Substitutions in a minibinder against ADP-ribose pyrophosphatase

The target is ADP-ribose pyrophosphatase from Oceanospirillales.

Target sequence: MKYCSECGNKVSYYTPEGDNRPRHNCHFCQIIHYSNPNIVAGCLPVYQKNKILLCKRAIEPRRGYWTLPAGYMENNESVEAAALRETREEANAEVNIISLYTLTSIVHASQVQMLFLAELPTPEFSSGIESLDVQLFSFEDIPWNQLAFQTIKNALTFYIEDYKAGKFPLHNVVLKAPPKQLIKP

Starting binder sequence: QNMSWQEYLQAGLDFFEEILEASRSPELMEIYKKYLEAGDKEEALIELLKNFNAWYKERGFEAQFNLSNQ

A model of the two together, with the target as the first chain:
Amino acid sequence: MKYCSECGNKVSYYTPEGDNRPRHNCHFCQIIHYSNPNIVAGCLPVYQKNKILLCKRAIEPRRGYWTLPAGYMENNESVEAAALRETREEANAEVNIISLYTLTSIVHASQVQMLFLAELPTPEFSSGIESLDVQLFSFEDIPWNQLAFQTIKNALTFYIEDYKAGKFPLHNVVLKAPPKQLIKP
Amino acid sequence: QNMSWQEYLQAGLDFFEEILEASRSPELMEIYKKYLEAGDKEEALIELLKNFNAWYKERGFEAQFNLSNQ
Repeated sequence: MKYCSECGNKVSYYTPEGDNRPRHNCHFCQIIHYSNPNIVAGCLPVYQKNKILLCKRAIEPRRGYWTLPAGYMENNESVEAAALRETREEANAEVNIISLYTLTSIVHASQVQMLFLAELPTPEFSSGIESLDVQLFSFEDIPWNQLAFQTIKNALTFYIEDYKAGKFPLHNVVLKAPPKQLIKP
Repeated sequence: QNMSWQEYLQAGLDFFEEILEASRSPELMEIYKKYLEAGDKEEALIELLKNFNAWYKERGFEAQFNLSNQ
């Protein structure tokens, strides 16, 4: 933020008196502008427990790669409602939420991603406006090399392991950055 | 980690794309478009990661990638 959203004057970036981190301050209207992480909500939809619904991305980055239905939480909805709404929008699918399944901190992007384990009771789905394709995948058919993001790969890996174990705990994780430097042999 | 130079660059690109998606940064999208348009993909990928380091530094992080001459 370079300009105050209330008056249009330049803001200053410093720690206000009694605060613990820098904020954008407007000296003209005396407003402190706060910035907080965004919430992304979505589902890991499963049919008959052993098939996973994936959406093929229509937009960059990773156009043509497979992902789970998810998007930004909006004001005036619960996080579960956001997850259901995104699943309807991207896959035209009605699902029943089972539990919060993955909670991922994406620190470098100021985002918290919440994926709900959800039951798809009938195999009814189709492409939404942001999906090139929507399909059910058995574990053997998951296109691991065509999954869009590490967060998606992690979620599917958790599900397969948990399915074999017969337990589906909450996975609370932080997205790991790659190594800072190449370690030469 | 025992990874090749190409594997290191690819890991950097994978992370860049994830952060681009998550942040919706116009700055990262512009960097990405230049990479997609380039003819020499390795050289363009090195440039992308240098610009990603700069983006990190502006946000109070240390540079993520050591891109010393290999």

All structures and binding effects described here are predicted by computation, and none has been measured in a laboratory.

The first mutant has aspartate in place of Glu21, in the binder's first helix, and aspartate in place of Asn66, in a loop. It is predicted to be a better binder than the starting design. Asp21 keeps the salt bridge to target Arg57 and still rests against target Pro61 and Phe149, while Asp66 keeps the backbone hydrogen bond to target Lys180 and the contact with target Gln181. These unchanged contacts do not explain the gain, and neither substitution can be credited alone. Both are carried forward into the parent sequence, the best design so far.

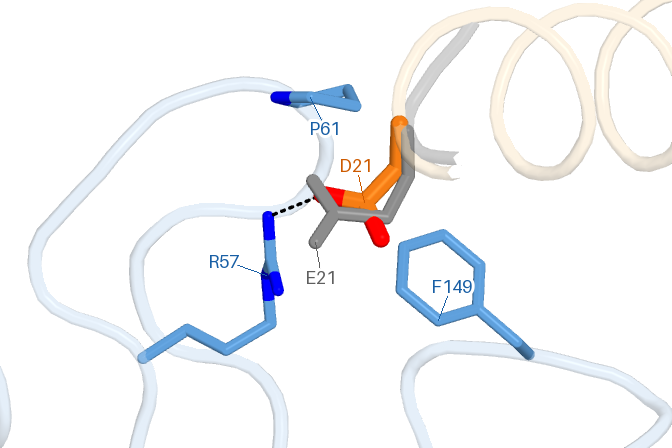
Aspartate in place of Glu21, with the old side chain gray, the new one orange, and target Arg57, Pro61 and Phe149 blue. In every panel, a dashed line is a polar contact in that particular model; the discussion ignores those that don't recur across predictions.

With lysine in place of Ala11 and proline in place of Asp14, the model reports impaired binding. Position 11 only grazes target Pro178 either way, but Pro14 gives up the salt bridge to target Arg62. Proline may also strain the first helix, where both positions lie, because it lacks a backbone amide hydrogen. The pair is dropped.

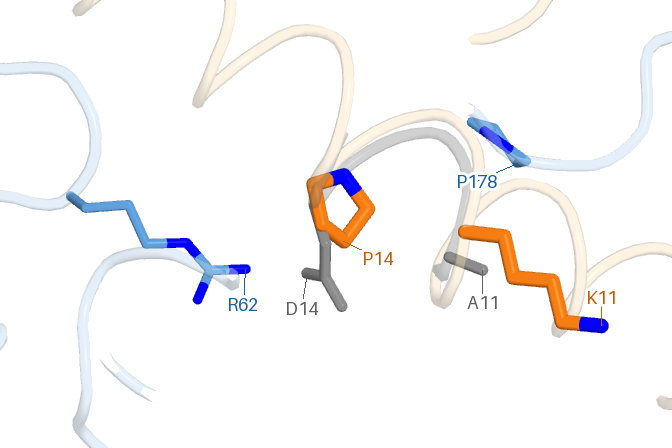
Proline in place of Asp14 and lysine in place of Ala11, with target Arg62 and Pro178.

With asparagine in place of Gln1, interaction with the target is expected to be essentially unaffected. This terminal binder residue brushes target Ile183 and Lys184 before the change and only Ile183 after it, so there seems little to lose. Gln1 stays.

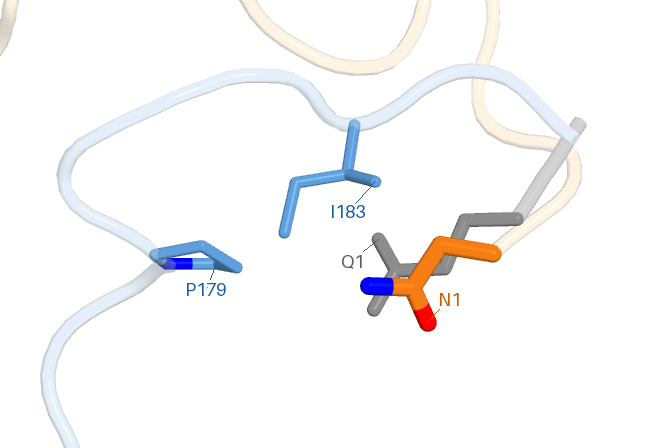
Asparagine in place of Gln1, with target Pro179 and Ile183.

The thing to know about aspartate in place of Glu18, in the first helix, is that it greatly weakens the predicted interaction. Glu18 lies against target Phe149, Gln150 and Leu175, and hydrogen-bonds to the backbone of target Gln150 and Thr151 and to the Thr151 side chain. Asp18 keeps the bond to Gln150 but loses its packing there and its bonds to Thr151. The charge is the same, so the likely problem is a reach shorter by one methylene group. Glu18 is retained.

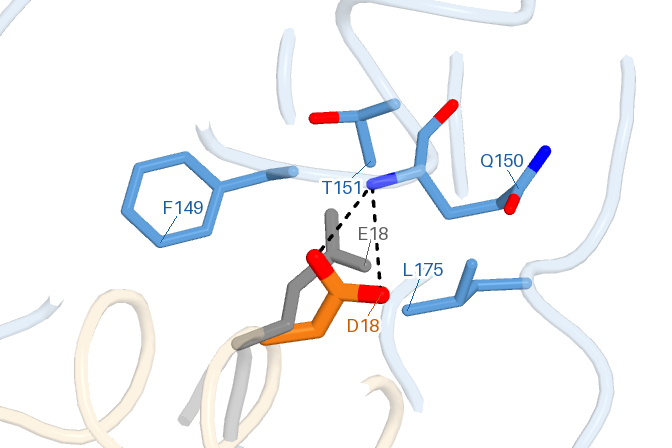
Aspartate in place of Glu18, with target Phe149, Gln150, Thr151 and Leu175.

For this binder, leucine in place of Glu18 together with tyrosine in place of Phe65 severely hinders modelled binding. Leu18 contacts target Ile106, Phe149 and Leu175 but cannot supply glutamate's hydrogen bonds. In the binder's loop, Tyr65 only skims target Pro178, against which phenylalanine sits closely, and binder Tyr8 also loses its hold on target Lys180. Either substitution could contribute, and neither is kept.

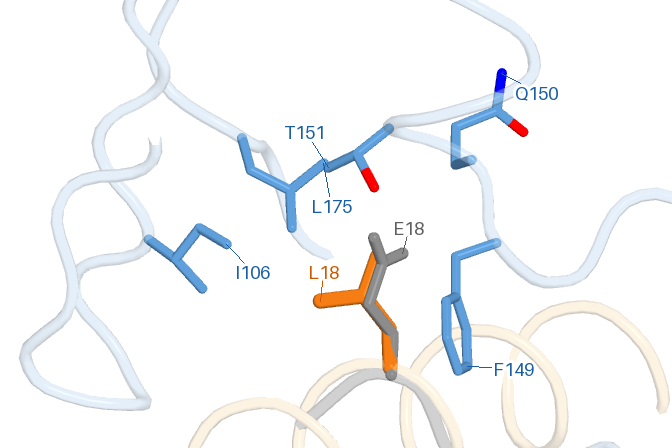
Leucine in place of Glu18, with target Ile106, Phe149, Gln150, Thr151 and Leu175.

The mutant with asparagine in place of Ser4 is predicted to be about as good a binder as the parent sequence. Either residue in this loop position hardly reaches target Leu182. Binder Met3 shifts from target Leu182 to Pro179 at no evident cost, which suggests that its Leu182 contact is dispensable. Ser4 stays.

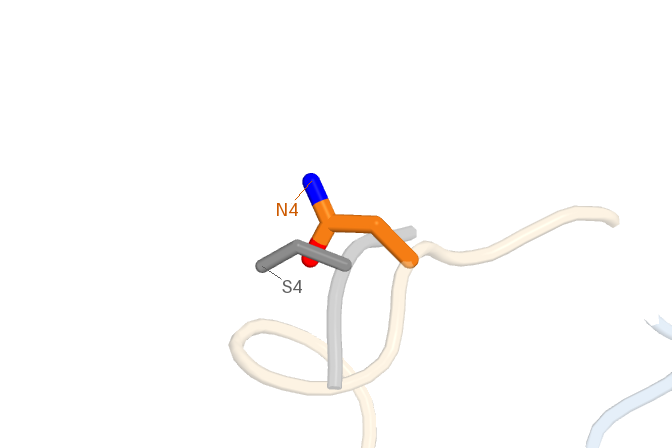
Asparagine in place of Ser4, with no target residue near enough to draw.

For histidine in place of Glu18, the model gives impaired binding. The ring fits against target Ile106, Phe149, Thr151 and Leu175, but the hydrogen bonds are gone, and binder Met3, Ser23 and Asp66 lose packing contacts too. Filling this site is apparently no substitute for a well-placed carboxylate, which suits the backbone amides typically exposed where a helix begins. The parent sequence stands.

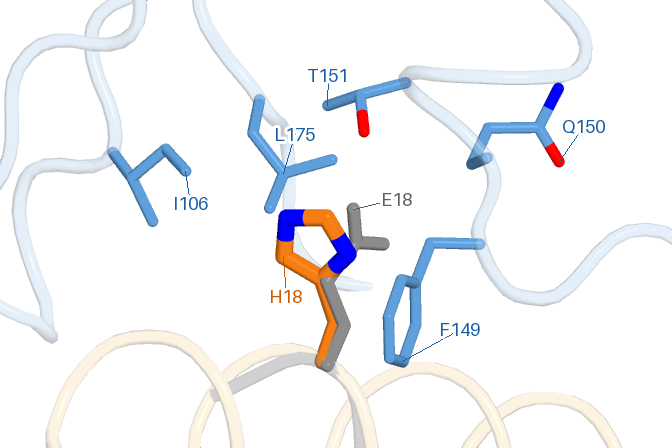
Histidine in place of Glu18, with target Ile106, Phe149, Gln150, Thr151 and Leu175.

With aspartate in place of Leu20 and leucine in place of Asp21, interaction with the target is expected to be strongly disfavoured. Asp20 only brushes target Pro61 and Tyr72, whereas leucine rests on Pro61. Leu21 loses the salt bridge to target Arg57 and finds no stable partner. The binder also shifts, and its Ala22 loses a backbone hydrogen bond to target Tyr72. This stretch of helix seems to need its hydrophobic and acidic residues in their existing order, and the swap is discarded.

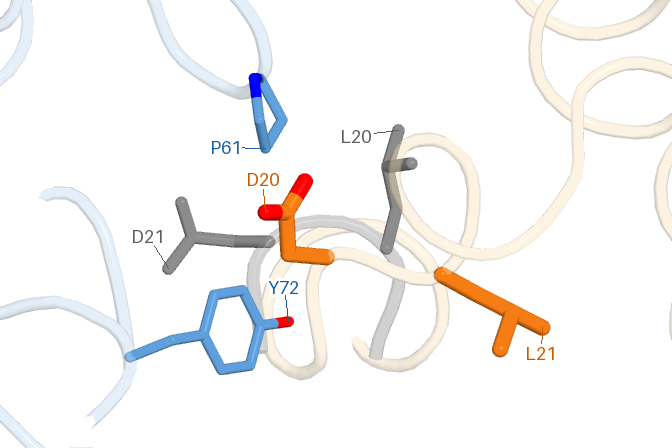
Leucine in place of Asp21 and aspartate in place of Leu20, with the old binder overlaid on the new pose beside target Pro61 and Tyr72.

The point about leucine in place of Ile19 is that it leaves the predicted interaction much as it is. Both isomers reach from the first helix to target His108 and Ala109, so this patch appears indifferent to where the side chain branches. Ile19 stays.

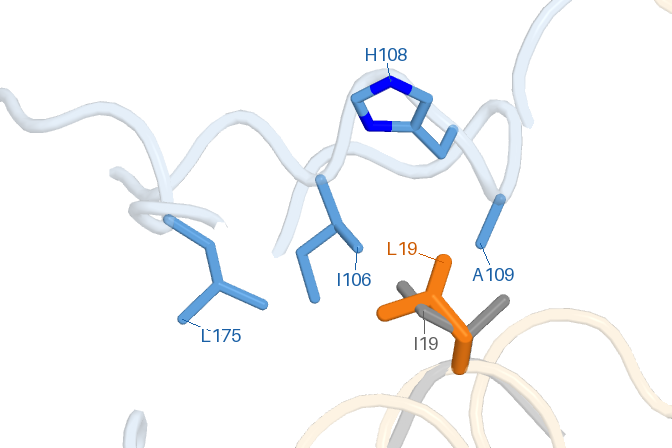
Leucine in place of Ile19, with target Ile106, His108, Ala109 and Leu175.

Methionine in place of Asp21 hinders computed binding by a large margin. Met21 still lies against target Pro61 and Phe149, but it cannot form the salt bridge to target Arg57, and a new hydrogen bond from binder Arg24 to target Tyr72 does not compensate. This single substitution points to charge as the main requirement at position 21, and aspartate is kept.

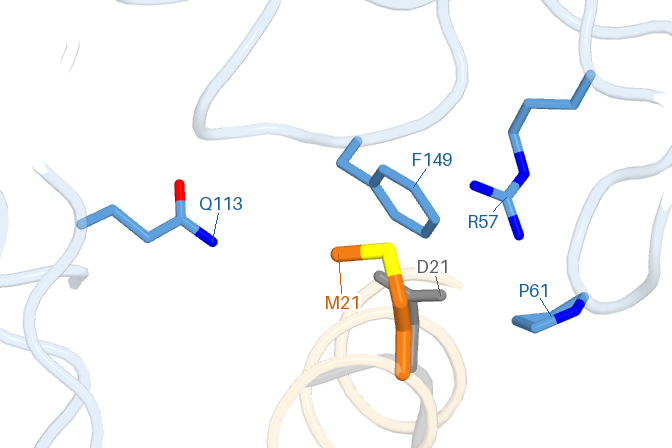
Methionine in place of Asp21, with target Arg57, Pro61, Gln113 and Phe149.

The mutant with leucine in place of Tyr56, in the third helix, is predicted to bind better than the parent sequence. Both side chains lean on target His108, so the contacts leave the gain unexplained, though a smaller aliphatic group may fit more easily beside that ring. Leu56 joins the parent sequence.

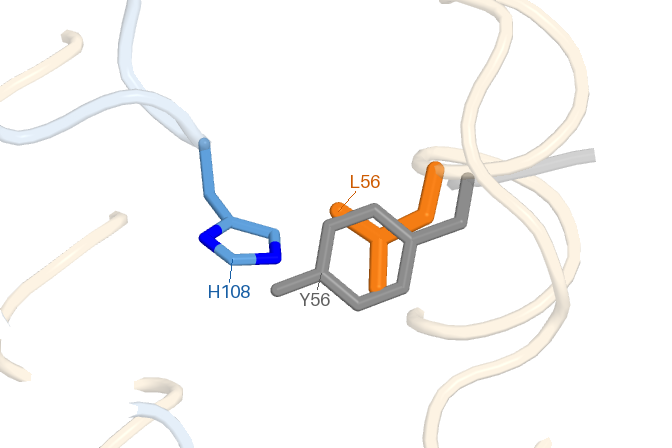
Leucine in place of Tyr56, with target His108.

For aspartate in place of Asn2, the model shows essentially unaltered binding. The binder's loop residue leaves target Pro185 and only grazes target Ile183, suggesting that the Pro185 contact adds little. The substitution is not adopted.

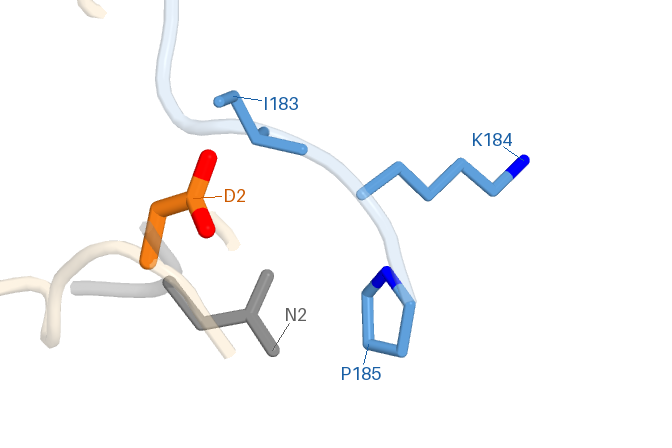
Aspartate in place of Asn2, with target Ile183, Lys184 and Pro185.

When asparagine in place of Gln1 is tried on the updated parent sequence, the interaction is again expected to be largely unaffected. A faint contact with target Ile183 disappears and nothing lasting replaces it. Gln1 remains.

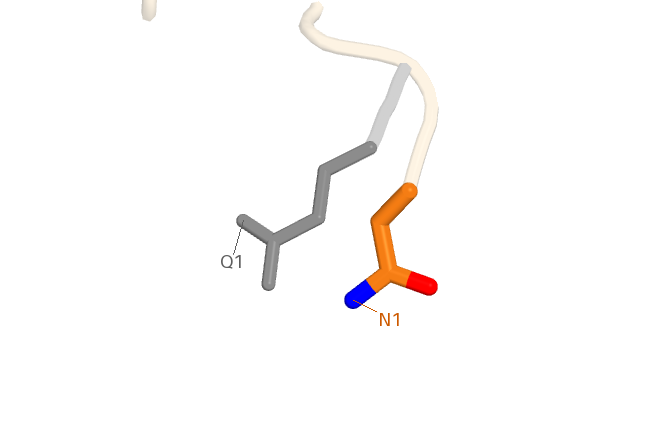
Asparagine in place of Gln1, with no target residue close enough to show.

What matters about aspartate in place of Glu18 combined with valine in place of Leu20 is that it weakens the predicted interaction. Val20 preserves the contact with target Pro61, although binder Glu17 loses its own. Asp18 again misses the hydrogen bonds to target Thr151, a likely cause given its effect alone. Neither substitution is kept.

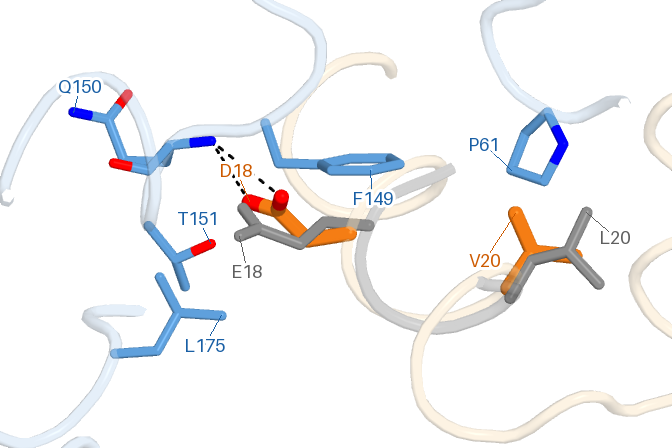
Aspartate in place of Glu18 and valine in place of Leu20, with target Pro61, Phe149, Gln150, Thr151 and Leu175.

For this binder, tyrosine in place of Phe15, in the first helix, helps modelled binding. The ring keeps its contacts with target His108, Leu175, Ala177 and Pro178, and the added hydroxyl forms a hydrogen bond to His108. The gain probably comes from adding a polar interaction without sacrificing packing. Tyr15 joins the parent sequence.

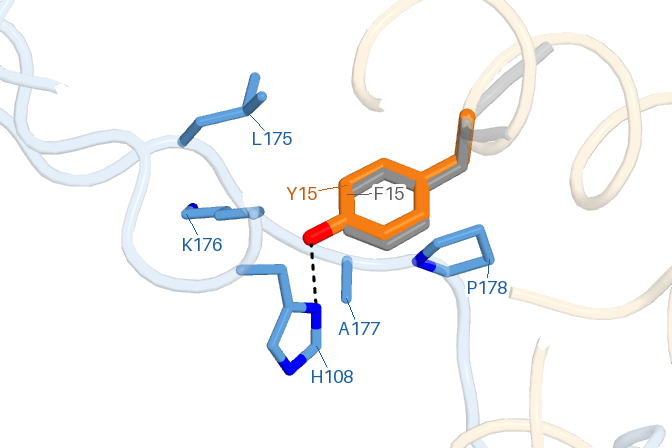
Tyrosine in place of Phe15, with target His108, Leu175, Lys176, Ala177 and Pro178.

The mutant with glutamate in place of Asp14 is predicted to bind about as well as the parent sequence. Glu14 loses the salt bridge to target Arg62 and only skirts that residue and target Lys153. The bridge therefore looks dispensable, perhaps because binder Glu17 also pairs with Arg62. This hints that the earlier Pro14 mutant suffers more from the proline itself or the accompanying Lys11. Asp14 stays.

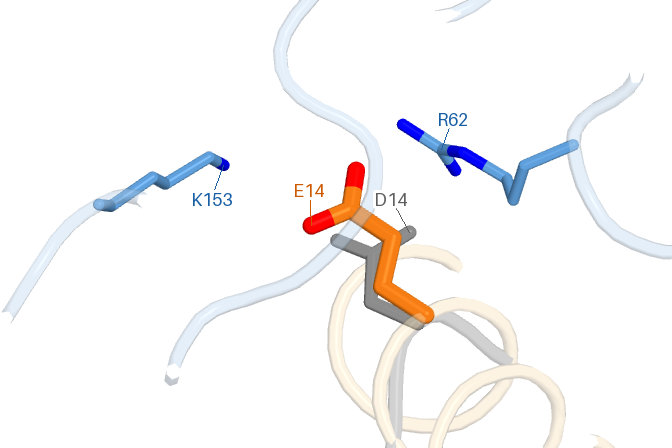
Glutamate in place of Asp14, with target Arg62 and Lys153.

With aspartate in place of Glu18 and asparagine in place of Gln64, the model reports impaired binding. In the binder's loop, Asn64 keeps the hydrogen bond to the backbone of target Pro178 but no longer lies against target Ala177. Asp18 once more falls short of target Thr151, which probably accounts for at least part of the loss. Both are dropped.

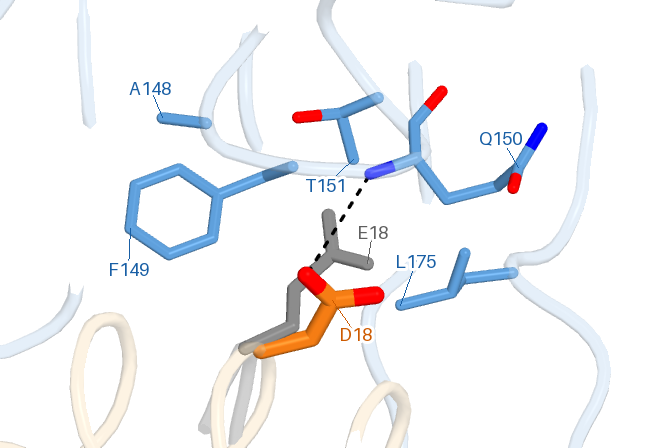
Aspartate in place of Glu18, with target Ala148, Phe149, Gln150, Thr151 and Leu175.

With isoleucine in place of Arg24 and asparagine in place of Asp66, both in loops, the interaction is expected to be disfavoured. Ile24 rests on target Tyr72 as arginine does. Asn66 loses the hydrogen bonds that Asp66 now makes to target Lys180 and Gln181, and binder Gln64 loses its bond to target Pro178. A loosened loop is a plausible cause, but Asn66 does bond to Lys180 in the starting design, so it cannot be blamed alone. The parent sequence is unchanged.

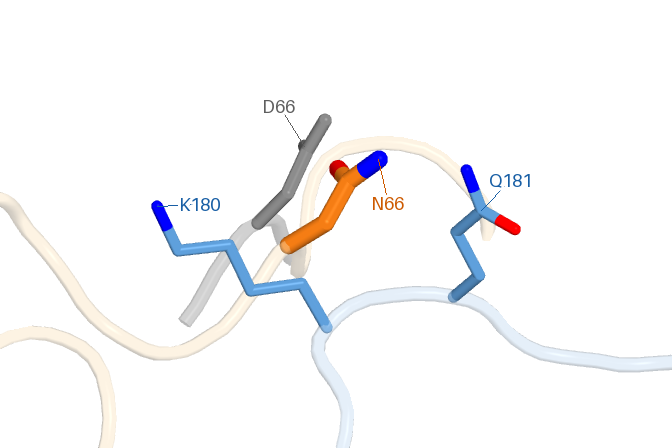
Asparagine in place of Asp66, with target Lys180 and Gln181.

The best design overall carries tyrosine in place of Phe15, aspartate in place of Glu21, leucine in place of Tyr56 and aspartate in place of Asn66. It is predicted to bind far better than the starting design, and its interface is modelled with confidence.

Final binder sequence: QNMSWQEYLQAGLDYFEEILDASRSPELMEIYKKYLEAGDKEEALIELLKNFNAWLKERGFEAQFDLSNQ

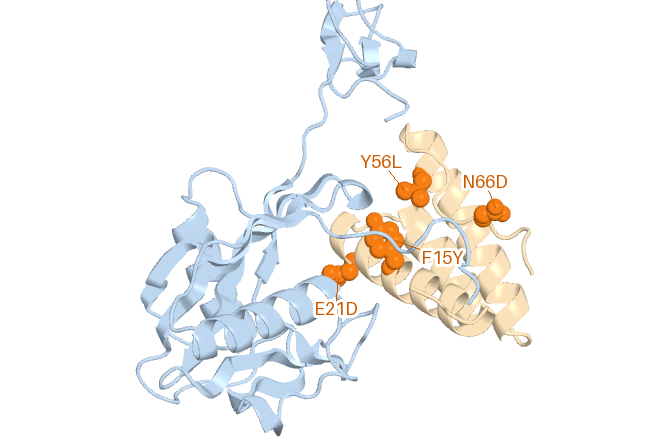
The final complex, with the target pale blue, the binder pale orange and the side chains that differ from the start as orange spheres.

The predictions favour a binder anchored by two acidic residues on its first helix. Position 18 calls for glutamate, long enough to hydrogen-bond to both Gln150 and Thr151 of the target, and position 21 for a carboxylate facing target Arg57, with aspartate in the best design. Around them, the models prefer binder Tyr15 and Leu56 against target His108, accept isoleucine or leucine at position 19, and retain a hydrophobic residue at position 20 against target Pro61. The binder's loop residues Gln64 and Asp66 hold target Pro178, Lys180 and Gln181 and look worth preserving, although neither is tested alone.

The substitutions tried at binder positions 1, 2 and 4 make little predicted difference, as does glutamate at 14. The predictions argue against shortening or neutralising binder Glu18, putting a hydrophobic residue at position 21 and, less certainly, placing proline in the first helix.